The binder covers a β-sheet on Immunity protein 8 of a Nocardia polymorphic toxin system, along with the sheet's edge, nearby loops and an adjoining helix. This surface mixes aromatic side chains with acidic ones.

Target sequence: MDSSADFGARMVRYTLFVMVPPTDDDSDGFDSFQFVVTGPLLPRAGESLEFDGPGGFSLSLLVIEVTHWFFDAADESGQPFRLVVEAQPVPTGLADAQKLLDPTALEHWIGQHPTLALAA

Starting minibinder, 70 residues: MRVLRVKPLRRPGSEPVVVRYIGVPKEDAERLRFFVVVDGDKVTAYAKYGGRPIEAVVDEDDNIYFYVND

Folding the sequences together gives this model.
Amino acid sequence: MDSSADFGARMVRYTLFVMVPPTDDDSDGFDSFQFVVTGPLLPRAGESLEFDGPGGFSLSLLVIEVTHWFFDAADESGQPFRLVVEAQPVPTGLADAQKLLDPTALEHWIGQHPTLALAA
Amino acid sequence: MRVLRVKPLRRPGSEPVVVRYIGVPKEDAERLRFFVVVDGDKVTAYAKYGGRPIEAVVDEDDNIYFYVND
Repeated sequence: MDSSADFGARMVRYTLFVMVPPTDDDSDGFDSFQFVVTGPLLPRAGESLEFDGPGGFSLSLLVIEVTHWFFDAADESGQPFRLVVEAQPVPTGLADAQKLLDPTALEHWIGQHPTLALAA
Repeated sequence: MRVLRVKPLRRPGSEPVVVRYIGVPKEDAERLRFFVVVDGDKVTAYAKYGGRPIEAVVDEDDNIYFYVND
């Protein structure tokens, strides 16, 4: 079905997976958050992603790895592939990234950006 | 076989947006890739470790257990 042909406007949809290391001396783990991005191109490892928002908030990321993940067509998910982009916050942006580890804050922030969506 | 555990923080009927890593060493967290697909009541996890597909199971409390063979 061609309802997803909004990519025919030369846009790419991918899942952005952000791994957030701790900043305090609490070393008990990493957390992550994820959301869907619609943008002009699939980013490559080593490139930067910047998501600027109102009030001076900014999510600044470095892309680490890009995965094209293909499934068996018998999968009930409805899509036989997933584009997954792993990124990490740049050091100067770590504190802002950590604020998005709260699901309510993340959902609110995503809602402020027309190119972002919750993962489905 | 080793077992790694994460806890997604999600609302019913949606995919996870935040994930807590439970007792996962840094090196394992860096090698673990996964995502979750929610289709109605069905929740499926897809996972890789060090680039290789691995089994992942989602329990009733939304924990995801990853089974890593060395």

All structures and binding changes here come from computation, and none is measured. Each variant is built on the best design so far, called the template, and compared with it. Mutations are always in the binder.

## V19F+D39V

Q: On strand 2, V19 pairs its backbone with target S32, while D39 on strand 3 grazes target E76. Should I expect V19F+D39V to boost binding?

A: Yes, a large boost is predicted, and this becomes the template. F19 keeps the backbone pairing and settles against target F17 and Q34, and binder Y21 gains a hydrogen bond to target S32. V39 only brushes target E76 and S77. Aromatic packing is a plausible contributor, but the two mutations' effects cannot be separated.

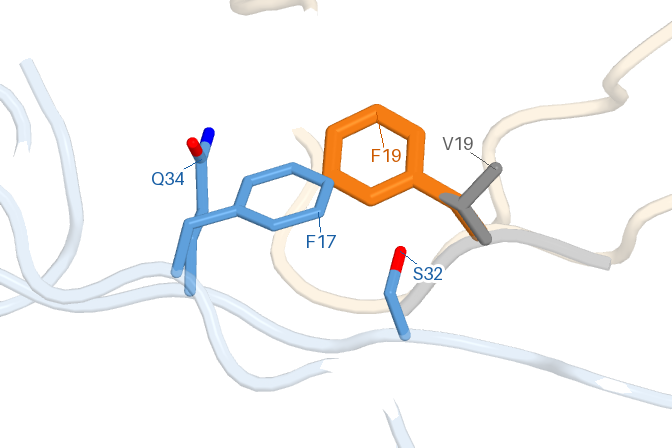
V19F beside target F17, S32 and Q34, with the old side chain gray, the new one orange and target residues blue. Here and below, any dashes link polar atoms that lie close in one sampled model; the text follows the consensus of the predictions, so the two can differ.

## A29D+E30A

Q: A29 and E30, on helix 1, both rest against target F30. Judge the A29D+E30A variant: does binding drop?

A: Yes, predicted binding drops sharply. D29 still meets target F30, but A30 has no lasting contact, and binder F19 loses its packing. A charge against the aromatic ring, a shorter residue 30, or both may be responsible.

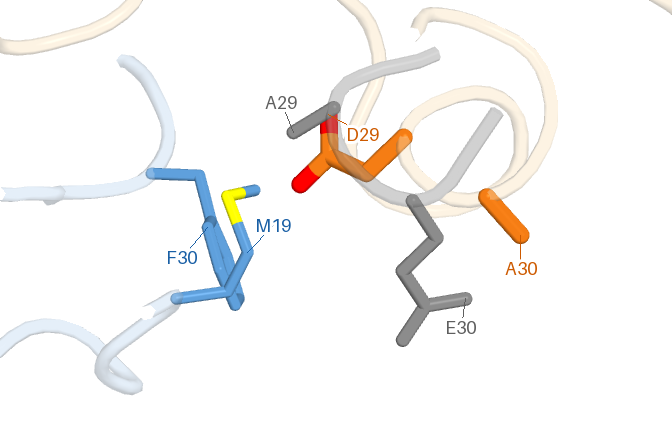
A29D+E30A with target M19 and F30.

## K48V

Q: K48, on strand 4, forms a salt bridge with target E65, hydrogen-bonds to target T67 and leans on target W69. Does K48V weaken or strengthen binding?

A: Neither; predicted binding is steady, and the template keeps K48. Valine retains only the W69 contact, while binder V37 picks up target E76. The lysine's polar contacts seem dispensable here.

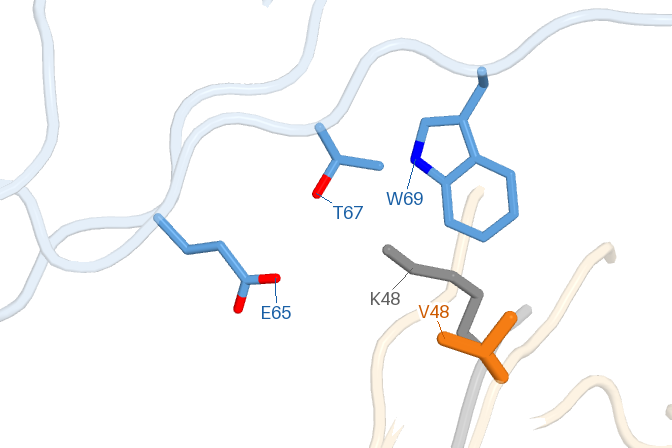
K48V with target E65, T67 and W69.

## R20W

Q: R20, on strand 2, lightly touches target D31. Should I expect R20W to boost binding?

A: No, expect a steep decline. The variant cannot be placed reliably on the target, so its contacts are unknown. A bulky ring may fit poorly beside the paired strands.

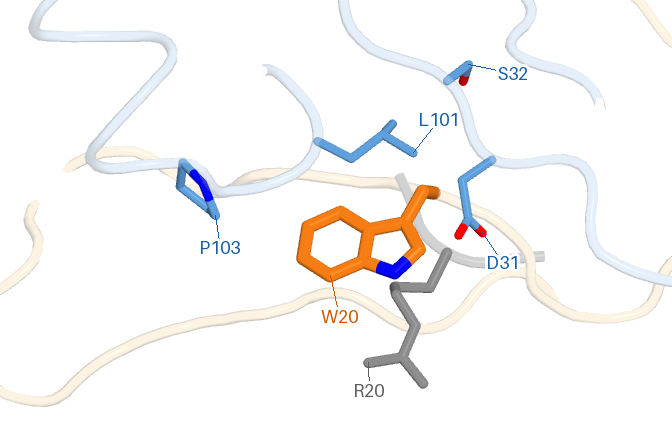
R20W laid onto the template's pose, near target D31, S32, L101 and P103.

## E30M

Q: E30 lies against target F30 from helix 1. Judge the E30M variant: does binding drop?

A: No, it holds steady in the model, and the template is unchanged. Methionine keeps the F30 contact, though binder F19 slips off target F17. Position 30 apparently does not need a negative charge.

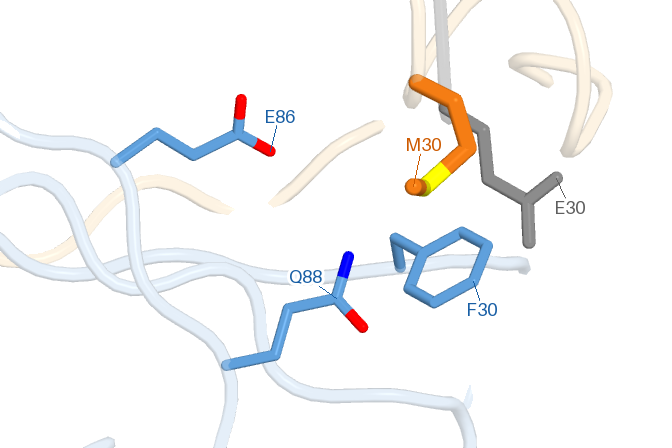
E30M with target F30, E86 and Q88.

## K26R+E30R

Q: K26 and E30, both on helix 1, contact target F30. Does K26R+E30R weaken or strengthen binding?

A: Neither; computed binding is about the same, and neither mutation is kept. R26 reaches target P22 as well as F30, whereas R30 only skims that ring. Gains at target D75 and E76 may offset binder F19's lost contact with target F17.

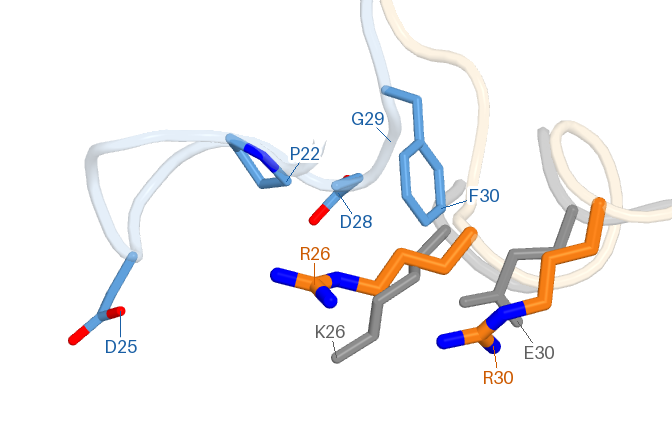
K26R+E30R with target P22, D25, D28, G29 and F30.

## F19R

Q: F19, on strand 2, nestles against target F17 and Q34 and pairs its backbone with target S32. Should I expect F19R to boost binding?

A: No, expect a large decline. No trustworthy bound arrangement emerges. This site probably favors a nonpolar ring over a charged group that is costly to remove from water.

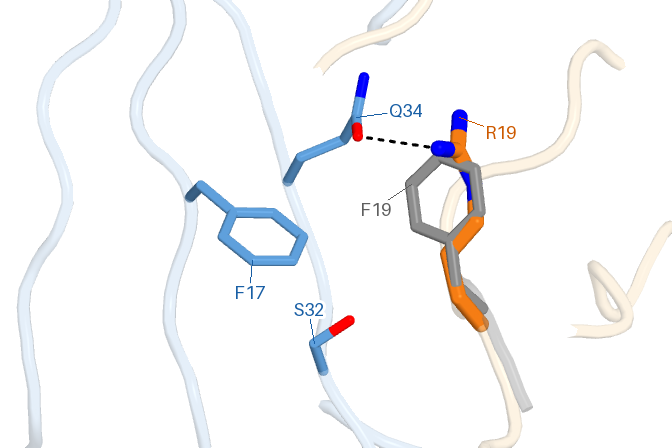
F19R with target F17, S32 and Q34.

## Y46D

Q: Y46, on strand 4, sits against target F71 and hydrogen-bonds to target D75. Judge the Y46D variant: does binding drop?

A: Yes, it is predicted to drop. Aspartate still touches F71 but brings its negative charge close to D75, likely trading a hydrogen bond for repulsion. Binder R33 also loses its packing against target E86.

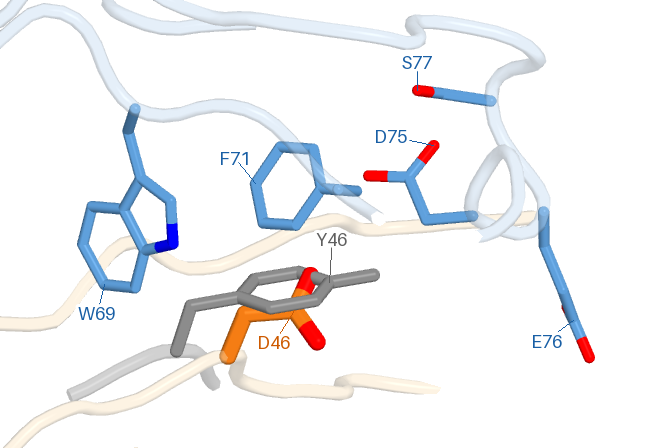
Y46D with target W69, F71, D75, E76 and S77.

## L9E

Q: L9, on strand 1, rests on target P103. Does L9E weaken or strengthen binding?

A: It strengthens predicted binding, and E9 joins the template. Glutamate keeps the P103 contact, and binder R20 gains a hydrogen bond to the backbone of target L101. The benefit may be indirect, since position 9's own contacts do not explain it.

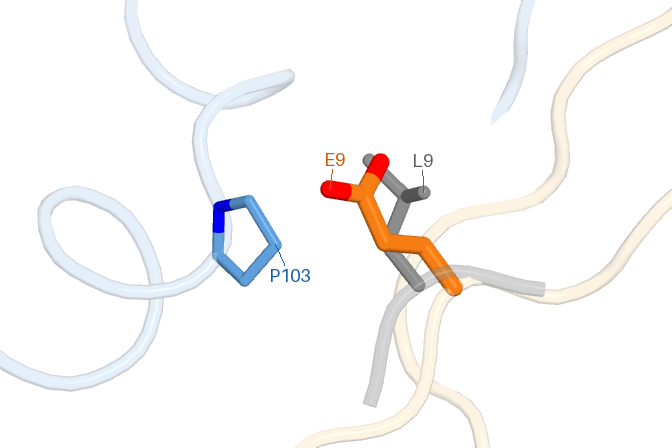
L9E with target P103.

## F34Y

Q: F34, on strand 3, meets target F17. Should I expect F34Y to boost binding?

A: No, expect a decline. Tyrosine still meets F17, but binder E9 loses target P103. The cause is unclear; the added hydroxyl may sit poorly in nonpolar surroundings.

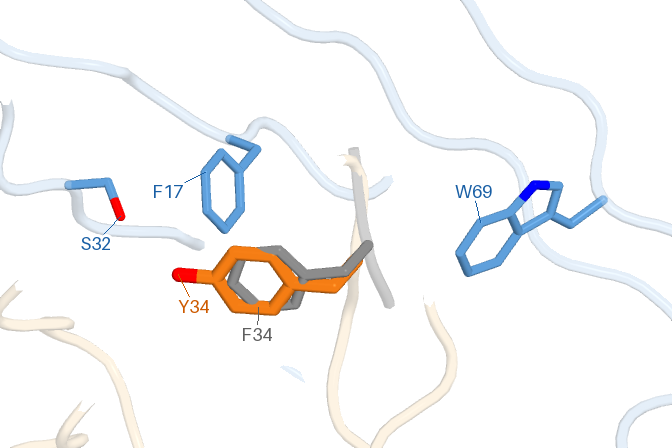
F34Y with target F17, S32 and W69.

## F34D

Q: The template still has F34 against target F17. Judge the F34D variant: does binding drop?

A: Yes, modelled binding falls steeply. Aspartate leaves F17, touches target V84 and hydrogen-bonds to target T67, but lies near the acidic target residues E65 and E86. Binder F35 also loses target F71. Repulsion and lost aromatic packing probably outweigh the new bond.

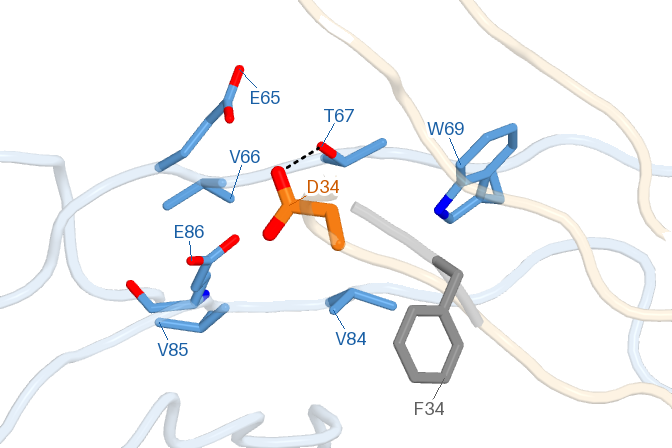
F34D, with the old binder laid onto the new pose, near target E65, T67, V84 and E86.

## R11I

Q: R11, in the loop between strands 1 and 2, forms a salt bridge with target E107. Does R11I weaken or strengthen binding?

A: It strengthens binding in the model, and I11 is carried forward. Isoleucine lies against target P103, and the loop changes partners. Binder S14 hydrogen-bonds to target E107, while binder E15 leaves target A119 and A120 for target V36. These new contacts seem to more than repay the lost salt bridge.

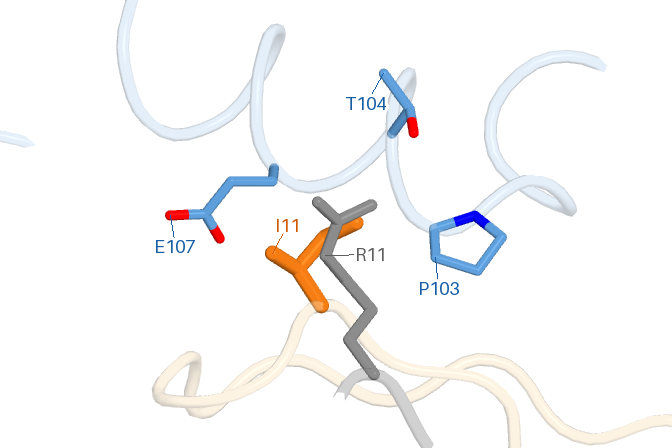
R11I with target P103, T104 and E107.

## E15L

Q: E15, in the same loop, touches target V36 and hydrogen-bonds to its backbone. Should I expect E15L to boost binding?

A: No, expect a severe decline. The model finds no dependable placement for this variant. Leucine's side chain cannot hydrogen-bond, so the loop may lose an anchor.

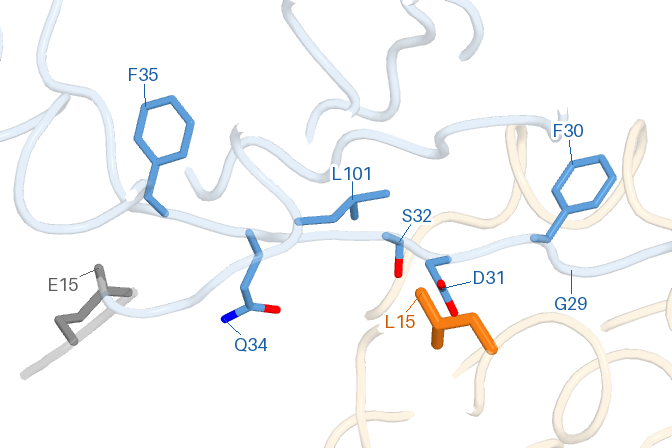
E15L laid onto the template's pose, with target residues including S32, Q34, F35 and L101.

## E30S

Q: On helix 1, E30 still leans on target F30. Judge the E30S variant: does binding drop?

A: Yes, a large drop is predicted. Serine makes no stable target contact, and binder S14 and E15 lose their hydrogen bonds to target E107 and V36. Since methionine is tolerated here, as is arginine alongside K26R, length probably matters more than charge.

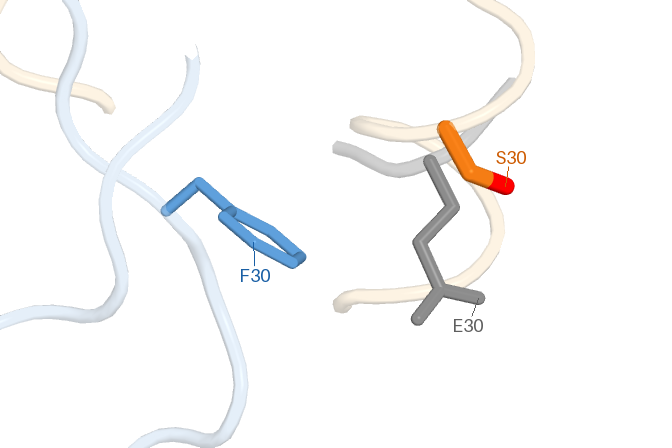
E30S with target F30.

## R33A+K48H

Q: R33, on strand 3, forms salt bridges with target E65 and E86. K48, on strand 4, also bridges to E65 and touches target W69. Does R33A+K48H weaken or strengthen binding?

A: It greatly weakens predicted binding. A33 scarcely reaches E86, and H48 keeps only W69. Losing both positive partners of the acidic patch is the likely cause. The tolerance of K48V points toward R33, although R33A is not tested alone.

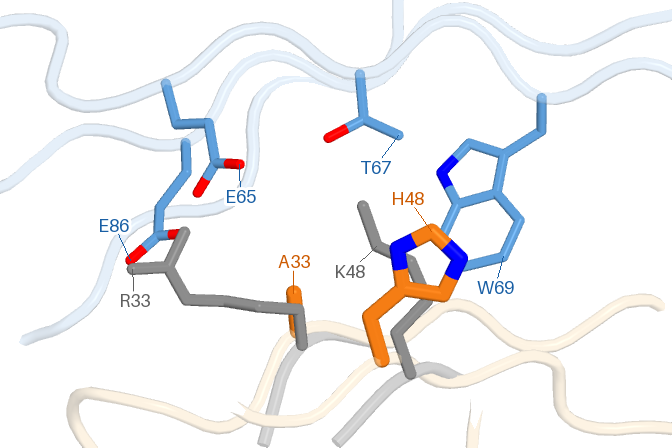
R33A+K48H with target E65, T67, W69 and E86.

## I11L

Q: Loop residue I11 sits against target P103. Should I expect I11L to boost binding?

A: No, expect a decline. Leucine touches target P103, E107 and L118, but the hydrogen bonds from binder S14 to target E107 and from binder E15 to target V36 disappear. E15 turns to target R82 and A119. Isoleucine's branching near the backbone may hold the loop in a more favorable shape.

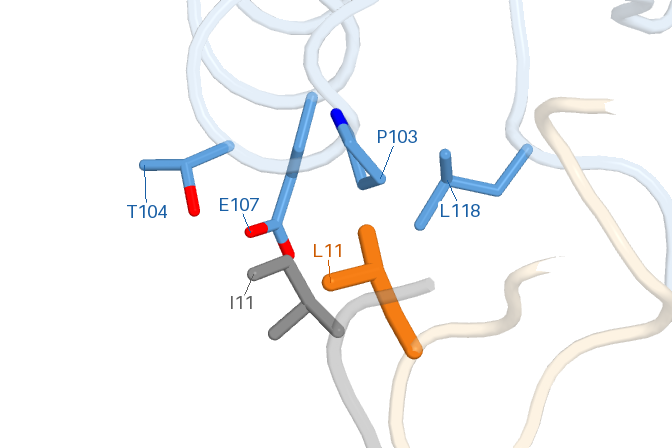
I11L with target P103, T104, E107 and L118.

## What the target wants

The best design carries L9E+R11I+V19F+D39V. It is predicted to bind far better than the starting design, and its interface is modelled with confidence.

Final sequence: MRVLRVKPERIPGSEPVVFRYIGVPKEDAERLRFFVVVVGDKVTAYAKYGGRPIEAVVDEDDNIYFYVND

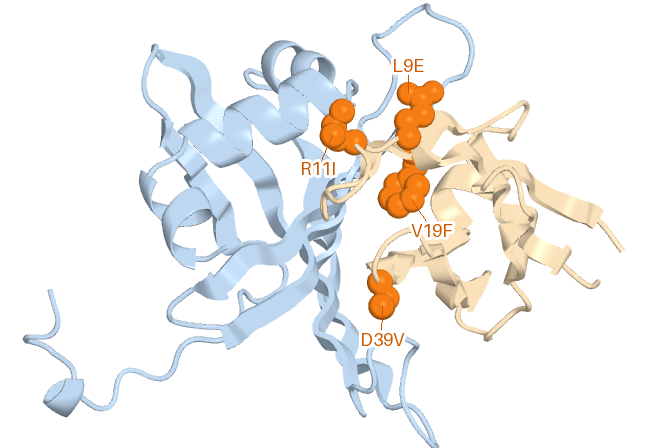
The final complex, with the target pale blue, the binder pale orange and side chains that differ from the start as orange spheres.

The predictions favor a binder whose strand 2 pairs, through V17 and F19, with the backbone of target Q34 and S32. Aromatic side chains build on that pairing: phenylalanines at 19 and 34 against target F17, and Y21 against target M19 and F30. Further across the sheet, tyrosine at 46 suits target F71 and D75.

They also favor a long side chain at binder position 30 beside target F30, and positive charge facing target E65 and E86, probably supplied chiefly by R33. Near the target's helix, the preferred binder residues are glutamate at 9, isoleucine at 11 and arginine at 20, with glutamate at 15 tying the loop to target V36.

In the binder, the predictions argue against aspartate at 34 or 46, where target acids lie close, and against arginine at 19, tryptophan at 20, leucine at 15 or a short side chain at 30. Even conservative swaps, tyrosine at 34 and leucine at 11, lower predicted binding.